# Shaping a minibinder for archaeal ribonuclease P protein component 2

The binder covers a largely hydrophobic surface on ribonuclease P protein component 2, from Archaea. Neighboring phenylalanines from one helical stretch meet a leucine, a threonine and smaller residues from another, with a loop and a strand along the edge.

Target sequence: MSIAPTLRPNKRYIAFKVNIEGPIKTQEAVKTILREATGFFGENTASRFGLWLTEFDEEKKQGILSCNRKYKGEAVAALTLIGSVGGSDASFQVLGVSGTIKALKRKFLKDGSNMSAL

Starting binder sequence: MSERELRREERKVEALIEKVAYVKKNRPEVFETVAAVAFRYIRKFARIYARETGDRREAERKRRKYERKLREVEESQ

Predicted starting complex, target first:
Amino acid sequence: MSIAPTLRPNKRYIAFKVNIEGPIKTQEAVKTILREATGFFGENTASRFGLWLTEFDEEKKQGILSCNRKYKGEAVAALTLIGSVGGSDASFQVLGVSGTIKALKRKFLKDGSNMSAL
Amino acid sequence: MSERELRREERKVEALIEKVAYVKKNRPEVFETVAAVAFRYIRKFARIYARETGDRREAERKRRKYERKLREVEESQ
């Protein structure tokens, strides 16, 4: 049995920045997010979130995490609960949520250095 | 599990309760979700404590202690 297509986006995109003293690599960010979400919610539940680190800017320490629409709240909670990266104190600050990456970047990630995305 | 590892798990519970307080003030839209995670971790820790030490009475006292602390956060402004 197939599910009829919906007109609503099936994904949500979460803009975030990482507050950490030292550098953070993309691999560290993704490993931390996935490990912590699994730890907070359990493997079976977290597998439903559809978490994917779509983009991460290592210089600005900012990124875009995608998730299934149904689990937007859980994805935001997972980011908010993270307290360290690789043993260093850190926090993931949610900047905003949108149904498209274009809208997300426009509303929450726009700065003078990223002029091409307008 | 070593005694050091067990204390580390307990500190994780304590830190999570503090984070719930932060979330209530700063990210209230996810407060219920975060509080539910904290309650689950408290119960998980109590099960680990009982299993590793054999002391079910102390495990239950710790569970009630941390659940009370978390309820105090839920009831604060």

The 77-residue minibinder meets this surface with two helices and the loop between them. Each candidate makes one or more swaps in the working design, the highest-ranking sequence so far. Every structure here is predicted, and every binding outcome is inferred from those predictions without any measurement.

1. K19Q replaces a lysine in the binder's first helix that rests against the target's L81. The candidate ranks lower and is set aside. It has no reliable bound pose, but glutamine may lack the reach or positive charge that suits this position.

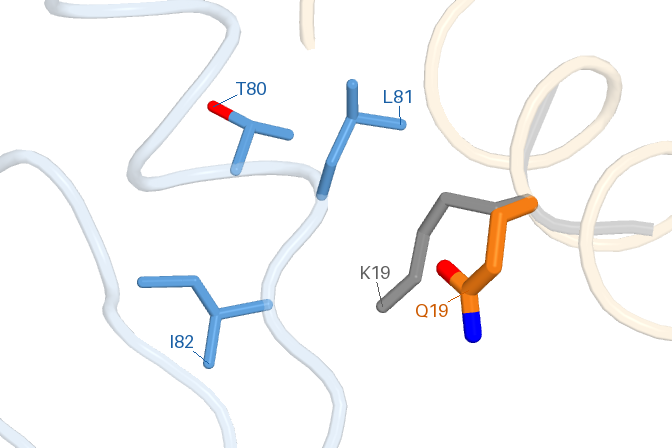
K19Q near the target's T80, L81 and I82, with the old side chain in gray, the new one in orange and target residues in blue. The close-ups each come from a single predicted structure, whose polar contacts are dashed; a bond that most other predictions lack is treated as absent in the text.

2. In the binder's second helix, R40E changes an arginine that hydrogen-bonds to the backbone of the target's F40 and lies against F41. The swap is predicted to be harmful. The binder's placement becomes uncertain, plausibly because glutamate reverses the charge and cannot donate a hydrogen bond to a backbone carbonyl.

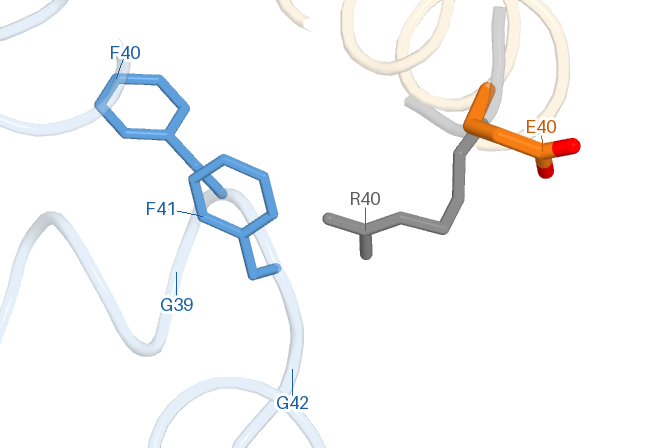
R40E beside the target's G39, F40 and F41.

3. K19Y and R40P together alter the binder's contacts with target L81 and with target F40 and F41, respectively. The pair ranks lower, so the starting sequence remains the working design. No dependable pose emerges. Proline tends to disrupt helices, though its effect cannot be separated from the tyrosine's.

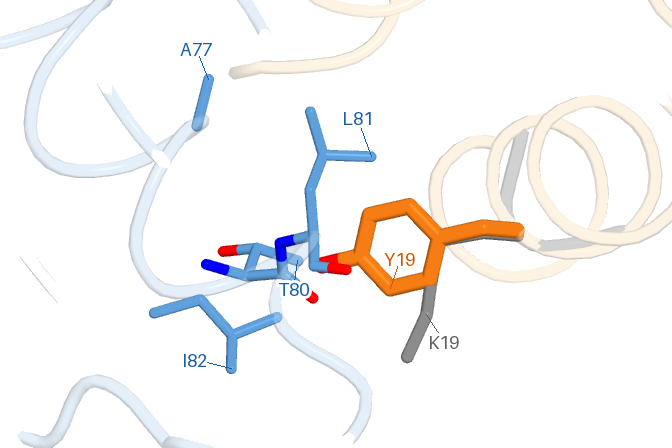
K19Y with the target's A77, T80, L81 and I82.

4. R27Y changes a binder loop residue touching the target's V94, while V34S changes a second-helix residue touching target A77 and L81. The combination is predicted to be beneficial and becomes the working design. Y27 stays against V94 and adds a hydrogen bond to its backbone, S34 keeps only L81, and the binder's V23 now meets the target's T80. The added contacts may explain the gain, but neither swap can claim it alone.

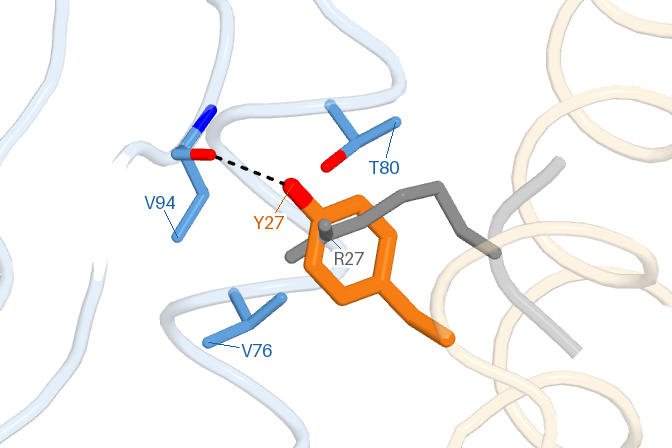
R27Y near the target's V76, T80 and V94.

5. L16V shortens a first-helix leucine that, in the working design, nestles against the target's F40 and L81. This candidate ranks far lower. Its bound position is unresolved; valine probably reaches those hydrophobic side chains less well, and it is also less comfortable in a helix.

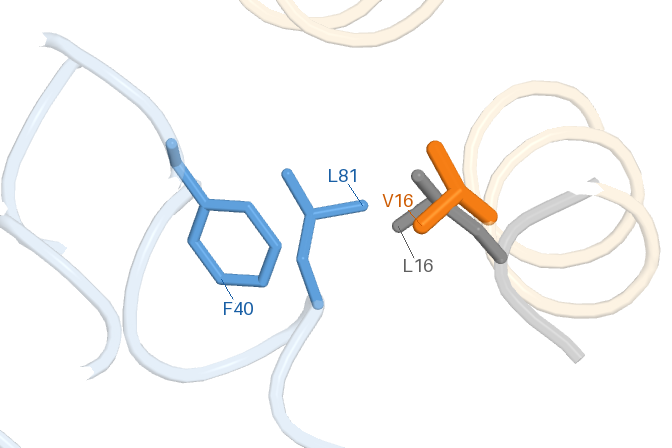
L16V facing the target's F40 and L81.

6. Y22N replaces a first-helix ring lying on the target's T80, and R40Y replaces the arginine bonded to the backbone of target F40. Together they are predicted to be strongly deleterious. There is no trustworthy pose to inspect, and lost ring packing, a lost hydrogen bond or both could be responsible.

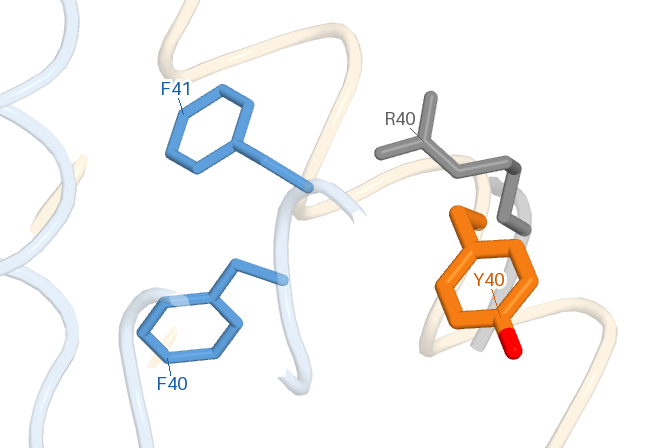
R40Y beside the target's F40 and F41.

7. K19Y is paired with R40M. In the working design, K19 touches the target's L81 and hydrogen-bonds to the backbone of I82, while R40 bonds to the backbone of target F40. The candidate ranks much lower and cannot be placed reliably. Removing long, positively charged hydrogen-bond donors from both helices is a plausible cause.

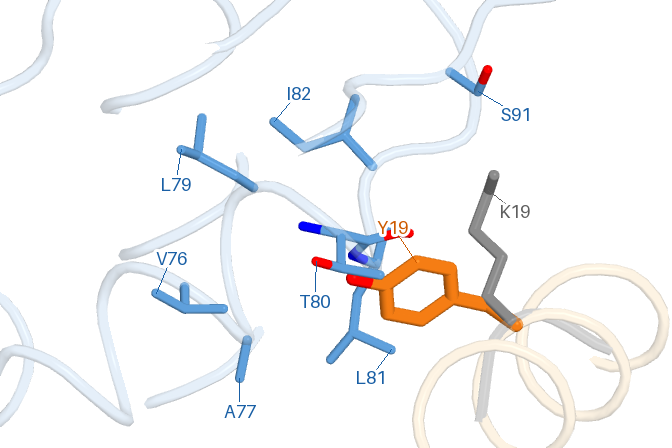
K19Y among target residues including T80, L81, I82 and S91.

8. L16V and Y27L change the leucine against target F40 and L81 and the loop tyrosine bonded to target V94. The prediction is that this pair is very harmful, with no clear docking arrangement. Since L16V is already very costly alone, the result says little about leucine in the binder's loop.

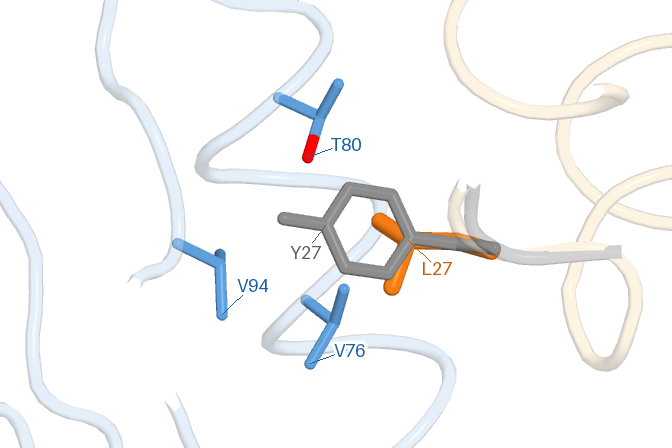
Y27L near the target's V76, T80 and V94.

9. L16P and S34G replace binder residues that both touch the target's L81, with L16 also reaching target F40. The candidate ranks far below the working design. The model gives no firm pose, but proline and glycine both tend to destabilize helices, so the binder's fold may suffer along with its packing.

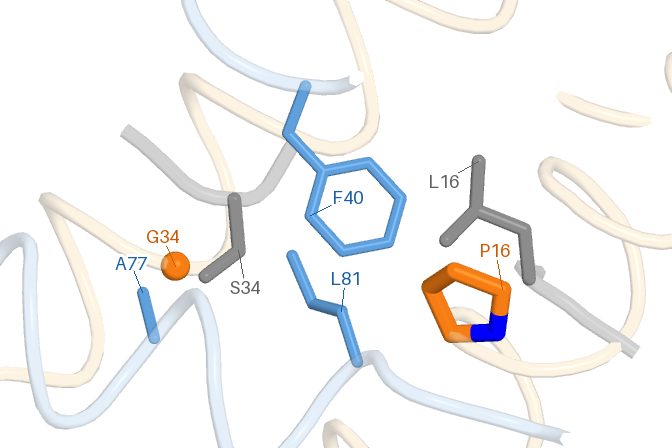
L16P and S34G with the target's F40, A77 and L81.

10. S34L puts a larger, hydrophobic side chain where the binder's serine meets the target's L81. It is predicted to be strongly deleterious. No convincing complex forms in the model. This position accommodates valine and serine, so a likely explanation is that leucine needs more room than the interface offers.

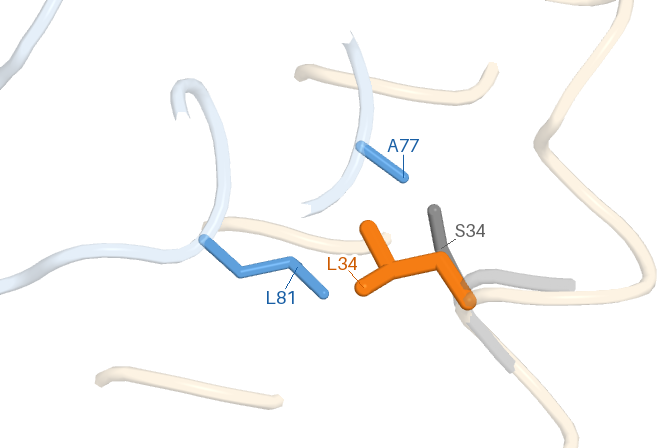
S34L opposite the target's A77 and L81.

11. Y22F removes the hydroxyl from the binder tyrosine resting on the target's T80. The candidate ranks lower. F22 still lies against T80, so the contacts do not explain the drop, although the hydroxyl may suit a partly exposed site.

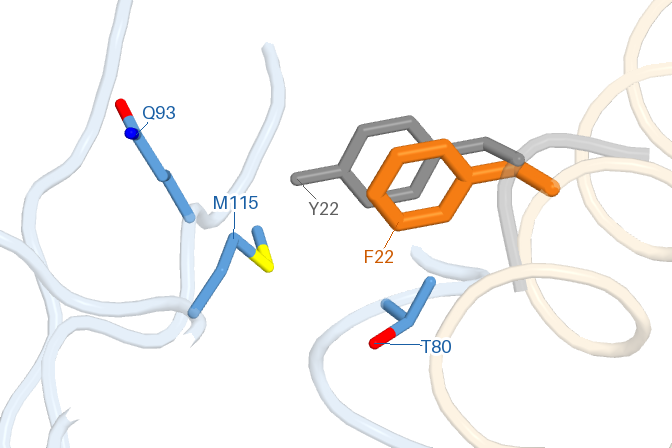
Y22F with the target's T80, Q93 and M115.

12. L16W enlarges the binder residue against target F40 and L81, while R40Q shortens the one bonded to the backbone of target F40. The pair is predicted to be highly harmful and leaves the binding geometry in doubt. Tryptophan may crowd the hydrophobic patch, and glutamine may fall short of the backbone, but neither effect is isolated.

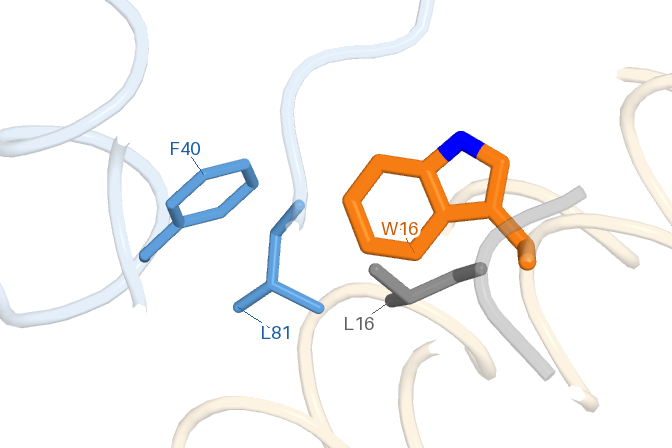
L16W facing the target's F40 and L81.

13. V30K changes a loop valine lying over the target's G73 and A77. With it, Y41E changes a second-helix tyrosine that touches target G39 and F40 and hydrogen-bonds to the G39 backbone. This candidate ranks far lower and has no credible pose. Both swaps bring charge to largely nonpolar contacts, where shedding water is probably costly.

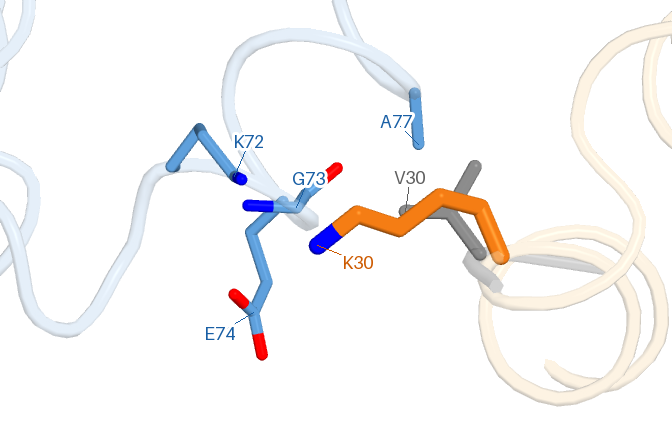
V30K near the target's K72, G73, E74 and A77.

14. Y27L, on its own, replaces the loop tyrosine that touches the target's V94 and bonds to its backbone. The swap is predicted to be strongly beneficial and joins S34 in the working design. L27 settles against target T80 instead, while binder V30 loses contact with target A77 and binder Y41 with target F40. A better hydrophobic fit near T80 may outweigh these losses and the missing hydrogen bond. The result also points to L16V as the likely problem in candidate 8.

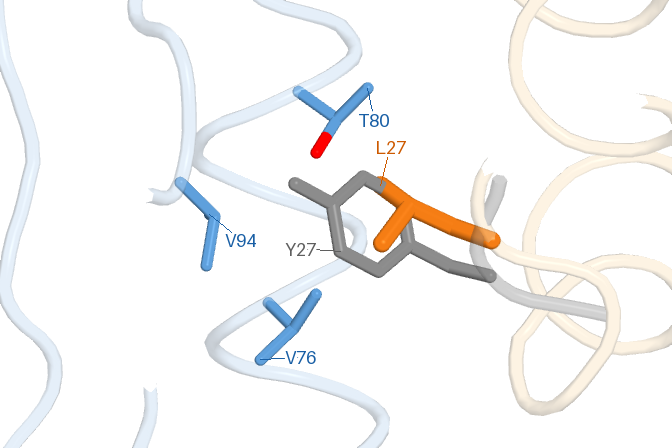
Y27L alongside the target's V76, T80 and V94.

15. K19E reverses the charge of the binder lysine, which now lies along the target's L81 and I82 and bonds to the I82 backbone. It ranks much lower, with no settled pose. Glutamate is shorter and cannot donate that hydrogen bond, so it is probably a poor partner for the backbone oxygens here.

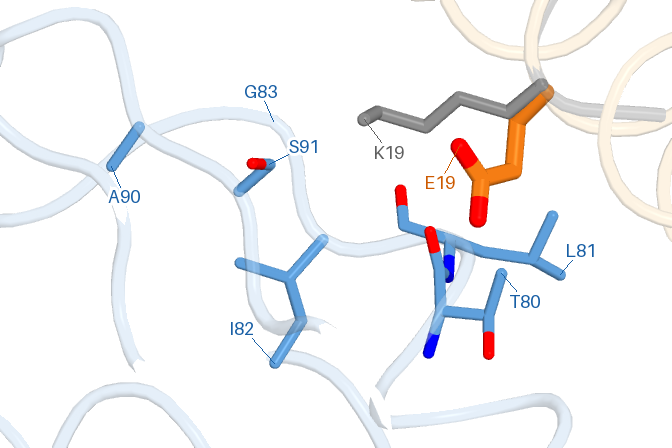
K19E near the target's T80, L81, I82 and G83.

16. L16M and V23Q alter first-helix residues touching the target's L81 and T80, respectively. The combination is predicted to be severely deleterious. The modelled complex is too uncertain to show new contacts. Methionine's flexibility or glutamine's polarity could weaken the packing that leucine and valine provide.

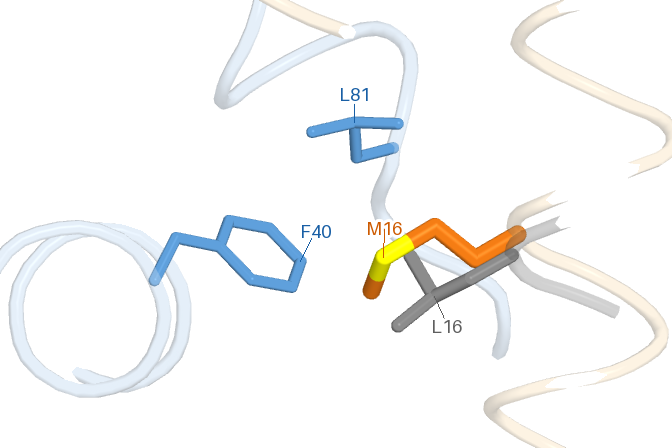
L16M facing the target's F40 and L81.

17. R40M exchanges the binder arginine bonded to the backbone of target F40 for an uncharged chain. The candidate ranks far lower. M40 only grazes F40, and the binder's T33 loses contact with the target's E74. This suggests that arginine's charged, hydrogen-bonding tip matters even beside an aromatic patch.

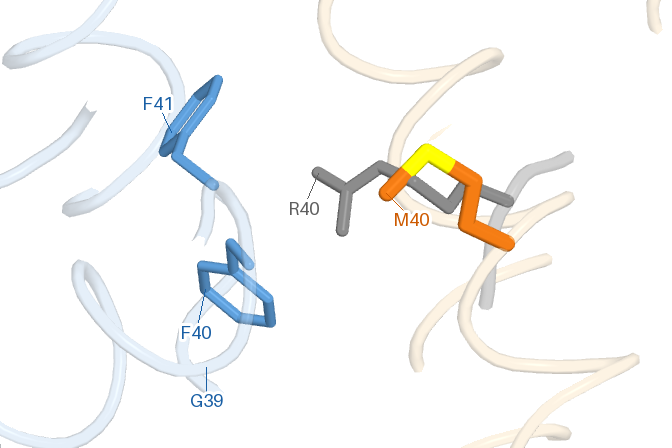
R40M beside the target's G39, F40 and F41.

18. K19T shortens the binder residue that reaches the target's L81 and I82, and S34R lengthens the one tucked against L81 from the second helix. The pair is predicted to be very harmful, and its pose is unreliable. Threonine probably cannot reach the I82 backbone, while arginine may crowd the serine's site; either could account for the result.

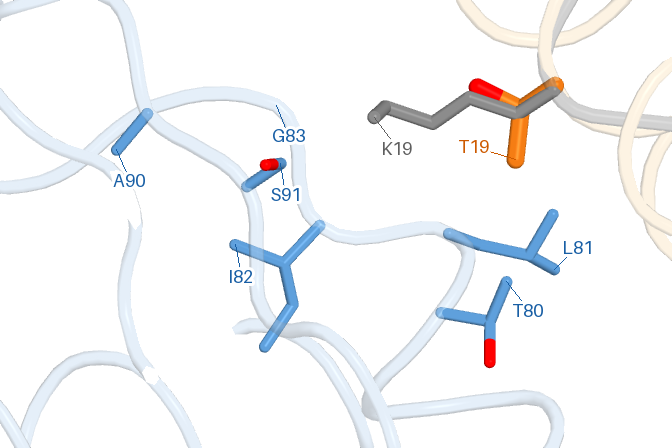
K19T near the target's T80, L81, I82 and G83.

19. K19R changes the lysine that touches target L81 and I82 and bonds to the I82 backbone. T33I changes a second-helix threonine against target F41 and E74. The candidate ranks higher, and both swaps are carried forward. R19 stays on L81 but now bonds to the backbone of target T80. I33 keeps the threonine's partners and adds target G73, and binder Y41 regains target F40. A longer hydrogen-bond donor and fuller hydrophobic packing may both help, though their shares are unknown.

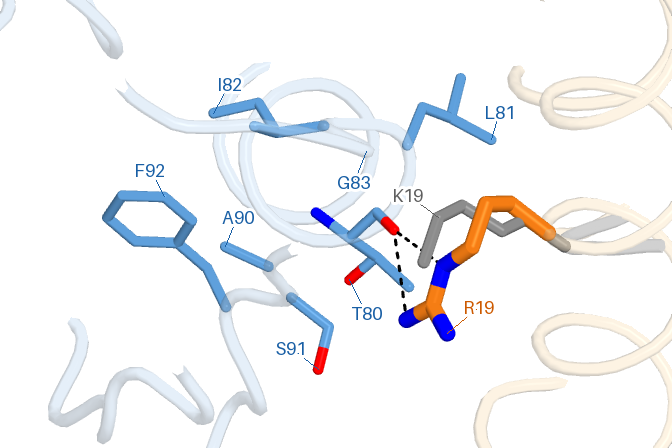
K19R among target residues including T80, L81, I82 and S91.

The best design overall is candidate 19, which carries K19R, R27L, T33I and V34S relative to the start. It ranks far higher than the starting binder, and its interface is predicted with confidence.

Final binder sequence: MSERELRREERKVEALIERVAYVKKNLPEVFEISAAVAFRYIRKFARIYARETGDRREAERKRRKYERKLREVEESQ

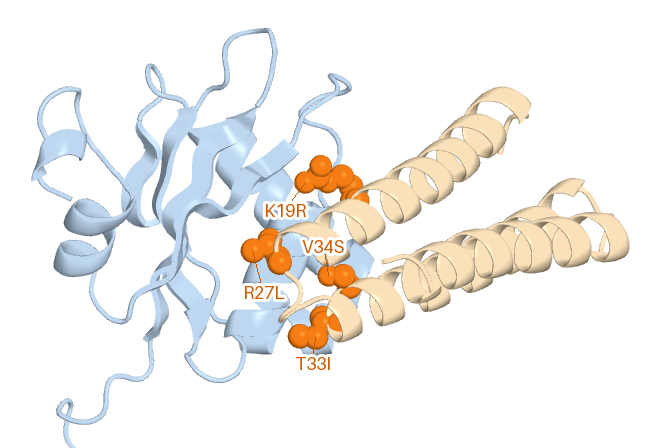
The whole final complex, with the target in pale blue, the binder in pale orange and side chains that differ from the start as orange spheres.

The predictions favor a binder that covers the target's F40, F41, T80 and L81 with well-fitted, mostly hydrophobic side chains. Binder L16 and V37 span target F40 and L81, and binder Y41 adds a ring against F40. Binder Y22, V23 and L27 gather around target T80, with tyrosine preferred over phenylalanine at position 22 and leucine strongly preferred over tyrosine at 27. Binder V30 and I33 cover the area around target G73, while position 34 appears to need a small residue such as serine.

They also favor long, positively charged hydrogen-bond donors: lysine or arginine at binder position 19, reaching the target backbone near L81, and arginine at 40. R40 makes no clear contact in the final model, yet every candidate that replaces it ranks lower. The predictions argue against removing or reversing those charges, shortening L16 and putting bulk at position 34. Proline or glycine in the helices, and new charges at binder positions 30 and 41, also look unfavorable, although that evidence comes only from paired swaps.